The starting design was a minibinder with two helices and a tail, modelled against a serine protease from Desulfobacula sp.

Target: MHWSDAVNSTLPCIVKIETPTGHGTGFLCFQNEDKSMYAIATAGHVIYHADKWMEPIRIYSHDGSKSLLLKAKARHITMGELSDSAIILFSKTQDLFGQTLPLPLLDQEYVLRLGTQVGWIGFPTLEPDTPCFFSGSISARQDHKNSYLIDGVAINGVSGGPVLHIDEEEDVKVVGTVSAYRMNRTSGDTLPGLLIAQDLSLFHDVITHIQSVGNKDKK

Starting design: MPSSKKRKKKRRKLRYRLITLFIERVEREENGGDDDDDDELEEEKEELREELKRMDEEDDDEEPYKA

Computed backbone of the complex, before any changes:
Amino acid sequence: MHWSDAVNSTLPCIVKIETPTGHGTGFLCFQNEDKSMYAIATAGHVIYHADKWMEPIRIYSHDGSKSLLLKAKARHITMGELSDSAIILFSKTQDLFGQTLPLPLLDQEYVLRLGTQVGWIGFPTLEPDTPCFFSGSISARQDHKNSYLIDGVAINGVSGGPVLHIDEEEDVKVVGTVSAYRMNRTSGDTLPGLLIAQDLSLFHDVITHIQSVGNKDKK
Amino acid sequence: MPSSKKRKKKRRKLRYRLITLFIERVEREENGGDDDDDDELEEEKEELREELKRMDEEDDDEEPYKA
């Protein structure tokens, strides 16, 4: 599979996220069978202020043609414990995704090897209506931080976007979320050519829990 | 001070309970649930959110992320 095919299949799941204080990227990572529950994955810092202060979050489809306003009571946010990850749960989409299925997540047991090629998608702040594709290679795995370092440039607004891998079966999988802002906390600057991606551990944990609650109700 | 592992496990339990409360509210709204039940769940939700915030502030050596 070529990257252009992977991007075309992925775009319908990509969302722009706007809050009163910020801008970022996210993606549809879960829906249940009866379509009563949906989840968007993103970076923690994209929605941190809105979560803390109960502010509205507006979600735009990848082409900007549809949007959904999530006021505090209409959603639930789970923030990563010591990671720049967040997942937004909600029940009403107002046809934001149509028939789109969630992006497949790489199984939690797999860790990408150094040198593996990856791509990511997001809405740069300087081009906020245009989803952009970027690519690079896995430079390191940081198990103690549940993260990867990627040979690529962190760009404001792309935080929360999916990091993609095309596996040996030519299937596109999400392997993490863009989180460049974390390096800035120690020095105020990002390292040129080095991007941080959070792995999927938060999203797998939350999705597994949602599914376990649903199974208890089958009687 | 409880160990890092014990605090991580407690934090995870609180987060799972919050997710469960949200799912239960969505299901009740679909079935025309009682408004009084929603008020009780909101109170429990707020108590759990406050506990989680206290735990995060005590354990986090870094400033909160900025949008």

Binding effects were predicted from computer-generated structures, and neither was measured.

The first helix made most of the contacts. Its Phe22 lay among the target's Met37, Ala74, Arg75, His76, Leu89 and Phe90, while Ile19 and Ile23 covered a neighbouring patch that included target Val206 and Ile210. Binder Arg11 and, on the second helix, Arg49 formed salt bridges with target Glu81 and Asp51, respectively. In the tail, Pro64 and Tyr65 rested near target Tyr48 and His45. Each variant was compared with the working design, the best so far.

Bearing p.Phe22Val and p.Arg25Gln, the binder was predicted to bind far less strongly. No reliable pose emerged, so the new contacts were unknown. Valine probably could not fill the space the ring had occupied, though Arg25, which had hydrogen-bonded to the backbone of target Lys73, changed too.

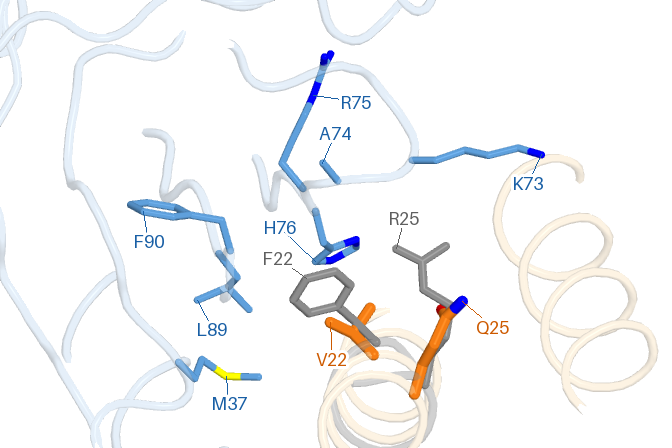
The p.Phe22Val and p.Arg25Gln edits near target Met37, Lys73 and His76, with old side chains gray, new ones orange and target residues blue. Each close-up shows one of several predicted models, with close polar atoms joined by dashes; the text goes by what most predictions agree on, which may be fewer bonds.

Together, p.Arg11Leu, p.Phe22Tyr, p.Glu46Phe and p.Tyr65Phe made predicted binding about the same. Tyr22 kept nearly all the ring's packing and hydrogen-bonded to the backbone of target Ala74, suggesting that either aromatic fitted. Leu11 still touched target Glu81 without the salt bridge, Phe46 found no steady partner, and Phe65 only grazed target Asp84. The edits were dropped.

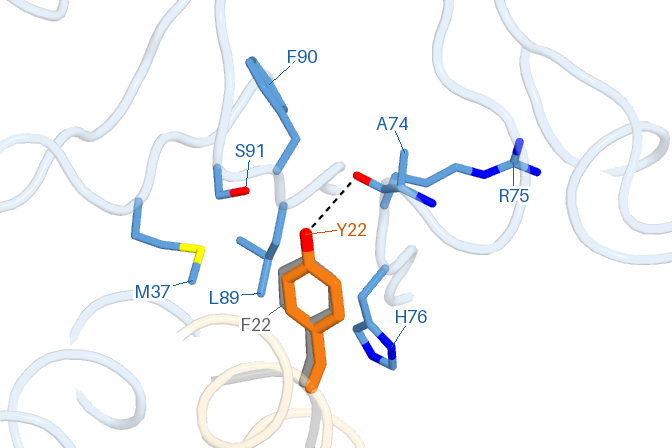
The p.Phe22Tyr edit among target Met37, Ala74, His76 and Phe90.

The variant with p.Ile19Ala, p.Arg25Glu, p.Glu63Asp and p.Lys66Ser was expected to bind about as tightly as the working design and was set aside. Position 19 traded target Leu89, Val206 and His209 for His76, Glu25 lost the hydrogen bond, and both tail positions stayed free. The pose shifted, and binder Arg15 replaced Arg49 at target Asp51, so new contacts may have offset the losses.

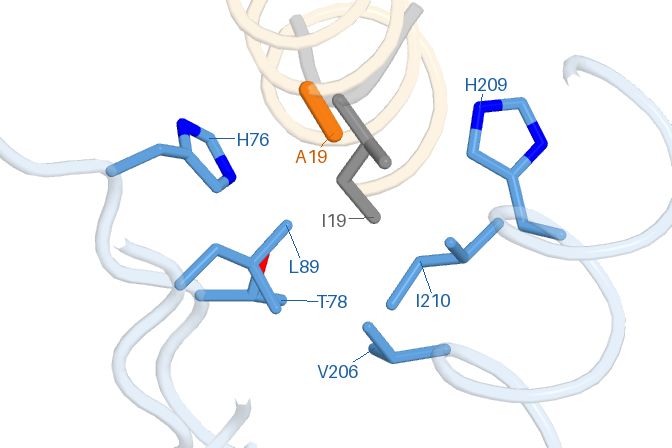
The p.Ile19Ala edit near target His76, Leu89, Val206 and His209.

The pair p.Arg25Tyr and p.Glu30Arg appeared to boost predicted binding. Glu30 had only brushed target Ser36, whereas Arg30 hydrogen-bonded to it and formed a salt bridge with target Asp34. Placing a positive charge beside that acid was the likelier benefit, since Tyr25 scarcely reached target Lys73, but neither edit was tried alone. Both entered the working design.

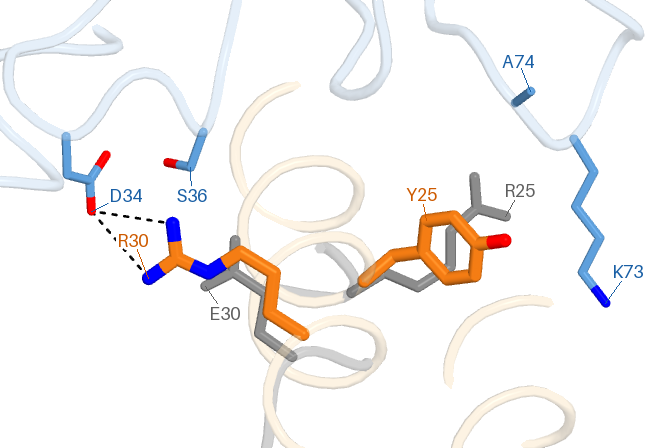
The p.Glu30Arg and p.Arg25Tyr edits near target Asp34, Ser36 and Lys73.

With p.Asp61Ala, p.Pro64Ala, p.Tyr65Ala and p.Lys66Ala, the binder bound with essentially unchanged computed strength. In the working design's model, these residues at most grazed target Ser83 and Tyr181, so there was apparently little to lose. The alanines were not kept.

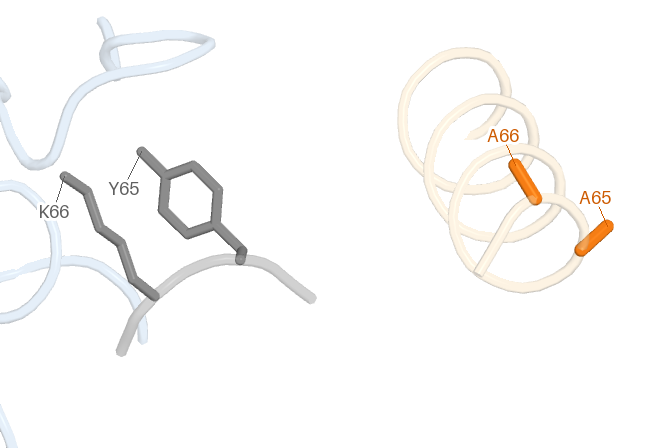
The p.Tyr65Ala and p.Lys66Ala edits, with the old binder overlaid on the new pose and no target residue close enough to draw.

Combining p.Leu14Ile, p.Asp39Arg, p.Asp56Gln and p.Asp59Leu made predicted binding stronger. None of the old residues had held a steady contact. On the second helix, Gln56 now hydrogen-bonded to the backbone of target Glu81, and Leu59 packed against target Leu82. Removing acids near a glutamate and pairing two leucines plausibly helped, while Ile14 and Arg39 remained off the interface. All four were carried forward.

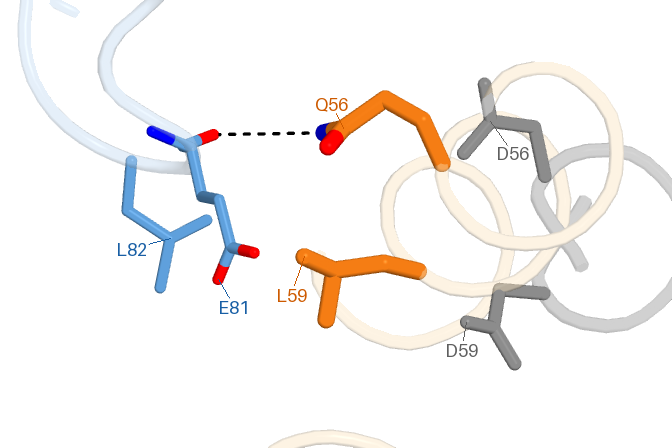
The p.Asp59Leu and p.Asp56Gln edits beside target Glu81 and Leu82.

The variant carrying p.Tyr16Asp, p.Leu18Ile, p.Asp36Ala and p.Glu63Val was predicted to bind more tightly and became the working design. Ile18 settled against target His76 and Val63 against target Leu82, where their predecessors had made only glancing contact. Asp16 gave up the tyrosine's hydrogen bond to target Asp205 but kept its backbone bond to target His209, and Ala36 had no steady partner. Closer nonpolar packing may have outweighed the lost bond.

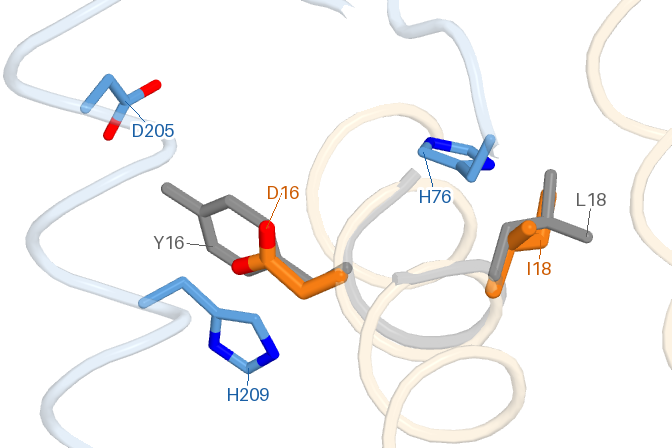
The p.Tyr16Asp and p.Leu18Ile edits near target His76, Asp205 and His209.

In the model, p.Arg7Leu and p.Arg11Met appeared to compromise binding, and were discarded. Position 7 stayed off the target, and Met11 touched target Glu81 without the salt bridge. Binder Arg12 switched to that glutamate, abandoning target Asp205. Lost charge pairing may have mattered, although the earlier variant containing Leu11 had shown no net penalty.

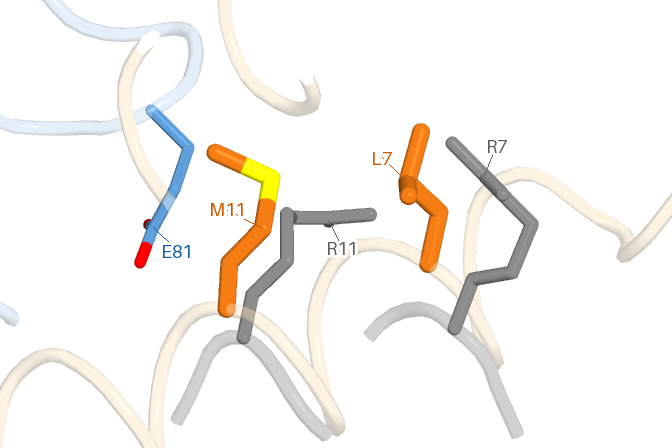
The p.Arg11Met and p.Arg7Leu edits, shown with target Glu81.

Bearing p.Glu27Asn and p.Glu40Arg, the binder was expected to bind less strongly, so neither was kept. Neither glutamate had a steady target partner, Asn27 merely brushed target Asp217, and Arg40 gained none. The contacts did not explain the decline.

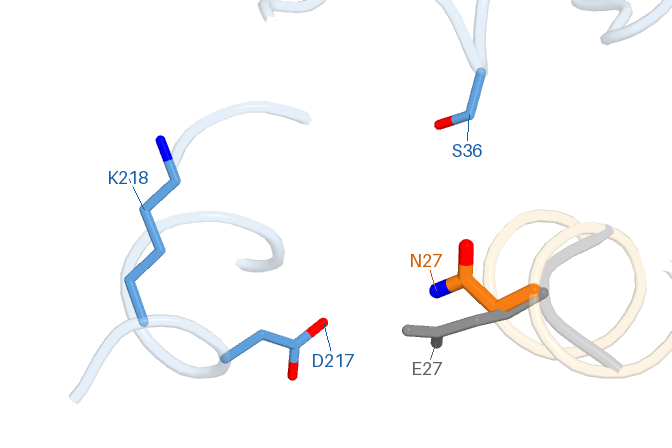
The p.Glu27Asn edit near target Ser36, Asp217 and Lys218.

Pairing p.Val26Ala with p.Glu40Arg made computed binding weaker, and the working design stood. Val26 had nestled against target Met37 and Ser91, which alanine hardly reached, and nearby Arg30 lost its hydrogen bond to target Ser36. Thinner packing was a plausible cause, but Arg40, again without contacts, was common to this decline and the previous one.

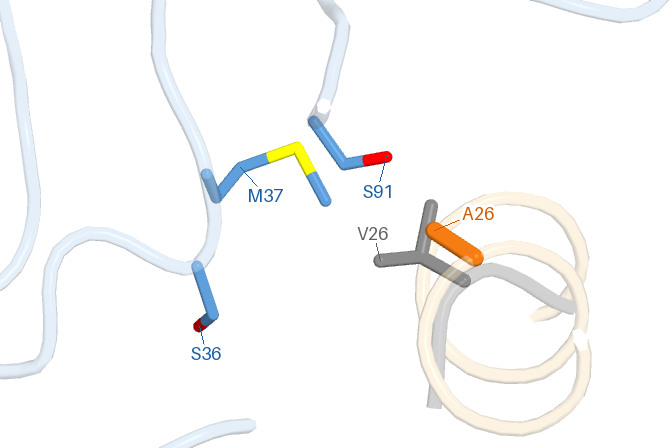
The p.Val26Ala edit beside target Ser36, Met37 and Ser91.

The variant with p.Arg11Lys, p.Val26Leu, p.Glu42Asp and p.Leu59Phe was predicted to bind far less tightly than the working design and was dropped. Lys11 preserved its salt bridge, and Asp42 gained one with target Lys73. However, Phe59 lost the leucine's hold on target Glu81 and Leu82. Leu26 kept the valine's partners, but binder Phe22 lost target Met37. Both larger side chains may have fitted poorly.

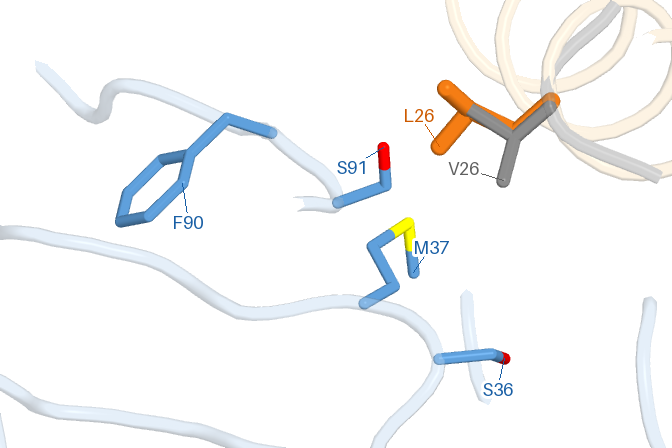
The p.Val26Leu edit near target Met37, Phe90 and Ser91.

As a set, p.Arg12Asn, p.Val26Asn, p.Glu42Pro and p.Gln56Met appeared to impair modelled binding and were not retained. Asn12 lost the salt bridge to target Asp205, and Met56 lay against target Met79 and Glu81 without the glutamine's hydrogen bond. Asn26 hydrogen-bonded to target Ser91 but put a polar group beside target Met37. Pro42, though off the interface, could have strained the second helix.

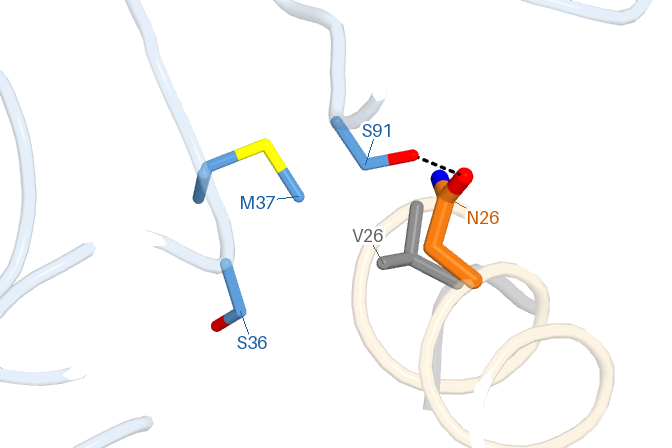
The p.Val26Asn edit beside target Ser36, Met37 and Ser91.

With p.Thr20Gln, p.Arg49Tyr, p.Leu59His and p.Lys66Phe, the binder was computed to bind far less strongly, and the working design stayed. Gln20 lost the threonine's hydrogen bond to target His209, Tyr49 reached target Asp51 without a salt bridge, and His59 left target Leu82. Phe66 traded target Tyr48 and Gly80 for His45 and Tyr181. The pose shifted, obscuring each edit's share.

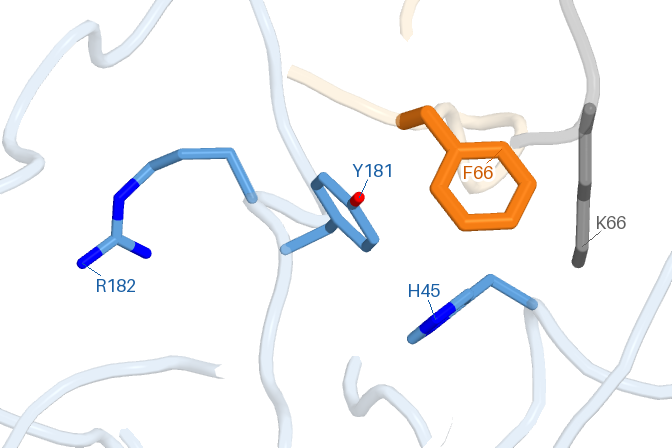
The p.Lys66Phe edit near target His45 and Tyr181, with the old binder overlaid on the new pose.

Introducing p.Arg12Tyr and p.Phe22Ile made predicted binding far weaker, and both were discarded. Of the ring's partners, Ile22 retained only target His76, while Tyr12 lost the salt bridge to target Asp205. Alongside the valine and tyrosine variants at position 22, this suggested that the site needed a broad aromatic surface.

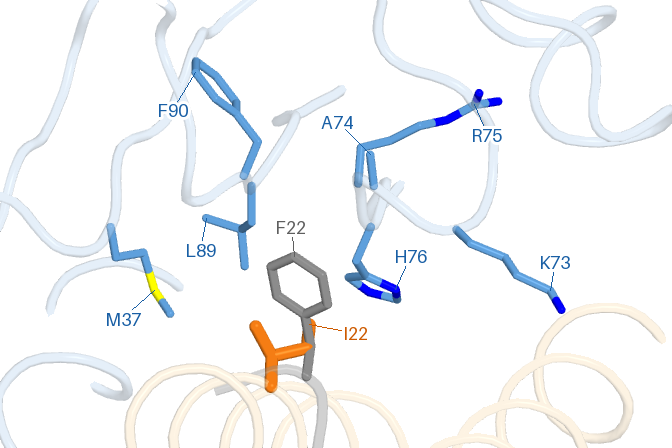
The p.Phe22Ile edit among target Met37, His76, Leu89 and Phe90.

The variant combining p.Val26Ser, p.Arg49His, p.Leu59Phe and p.Glu62Val was expected to bind much less tightly than the working design and was set aside. Ser26 only skimmed target Met37 and Ser91, and His49 left target Asp51 for Lys73. Phe59 and Val62 both lost target Leu82. Contacts thus loosened along both helices, with no single cause isolated.

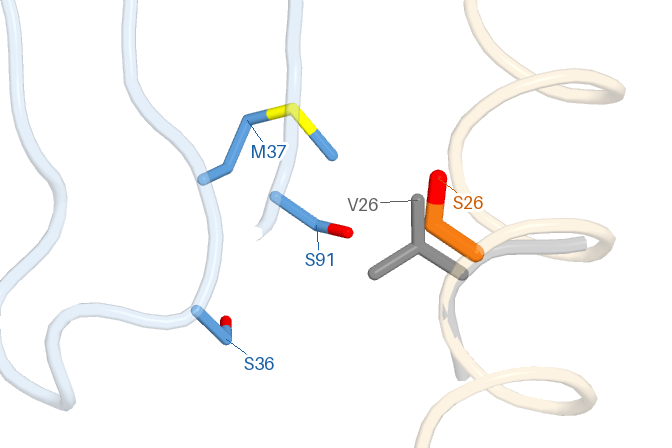
The p.Val26Ser edit beside target Ser36, Met37 and Ser91.

In the prediction, p.Asp16Tyr, p.Arg49Met, p.Lys53Leu and p.Lys66Tyr appeared to compromise binding severely, so none was kept. Tyr16 regained its hydrogen bond to target Asp205, but Met49 and Leu53 had no steady contacts where two basic residues had faced target Asp51. Tyr66 moved to target His45, the pose shifted, and binder Leu59 and Glu62 left target Leu82. The second helix had probably lost its footing.

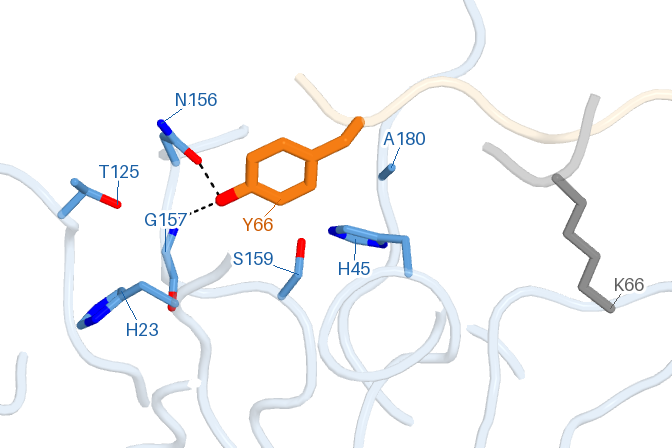
The p.Lys66Tyr edit near target His45 and Ser159, with the old binder overlaid on the new pose.

The best design overall carried p.Leu14Ile, p.Tyr16Asp, p.Leu18Ile, p.Arg25Tyr, p.Glu30Arg, p.Asp36Ala, p.Asp39Arg, p.Asp56Gln, p.Asp59Leu and p.Glu63Val. It was predicted to bind far better than the starting design, with a confidently modelled interface.

Final design: MPSSKKRKKKRRKIRDRIITLFIEYVERERNGGDDADDRELEEEKEELREELKRMQEELDDEVPYKA

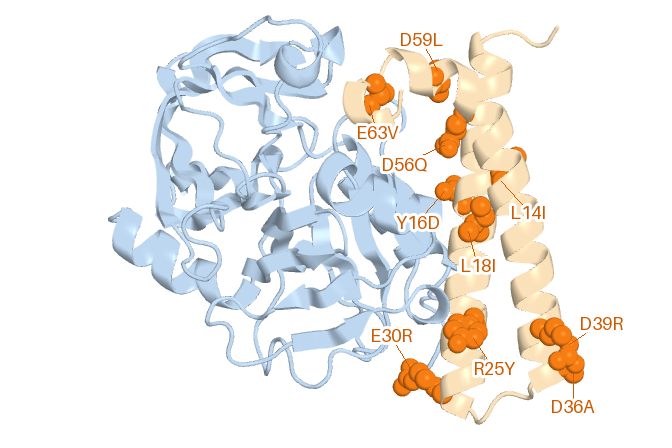
The final complex, with the target pale blue, the binder pale orange and side chains that differ from the start as orange spheres.

Since edits always came in groups, the preferences at single positions were inferences. On the first helix, the predictions favored an aromatic at binder position 22 against target Met37, His76 and Phe90, flanked by nonpolar residues at 18, 19 and 23, with a compact valine at 26. Around this core they favored arginines at 11, 12, 30 and 49, facing target Glu81, Asp205, Asp34 and Asp51, respectively, though contacts from 11 and 49 were each lost once without net cost. Near target Glu81 and Leu82, they favored glutamine at binder position 56, leucine at 59 and valine at 63 over acids.

The predictions argued against branched aliphatics at binder position 22, smaller, larger or polar replacements at 26, rings at 59, and removing several charge pairs at once. The tail tolerated small residues, whereas aromatics at 66 accompanied shifted poses and much weaker predicted binding.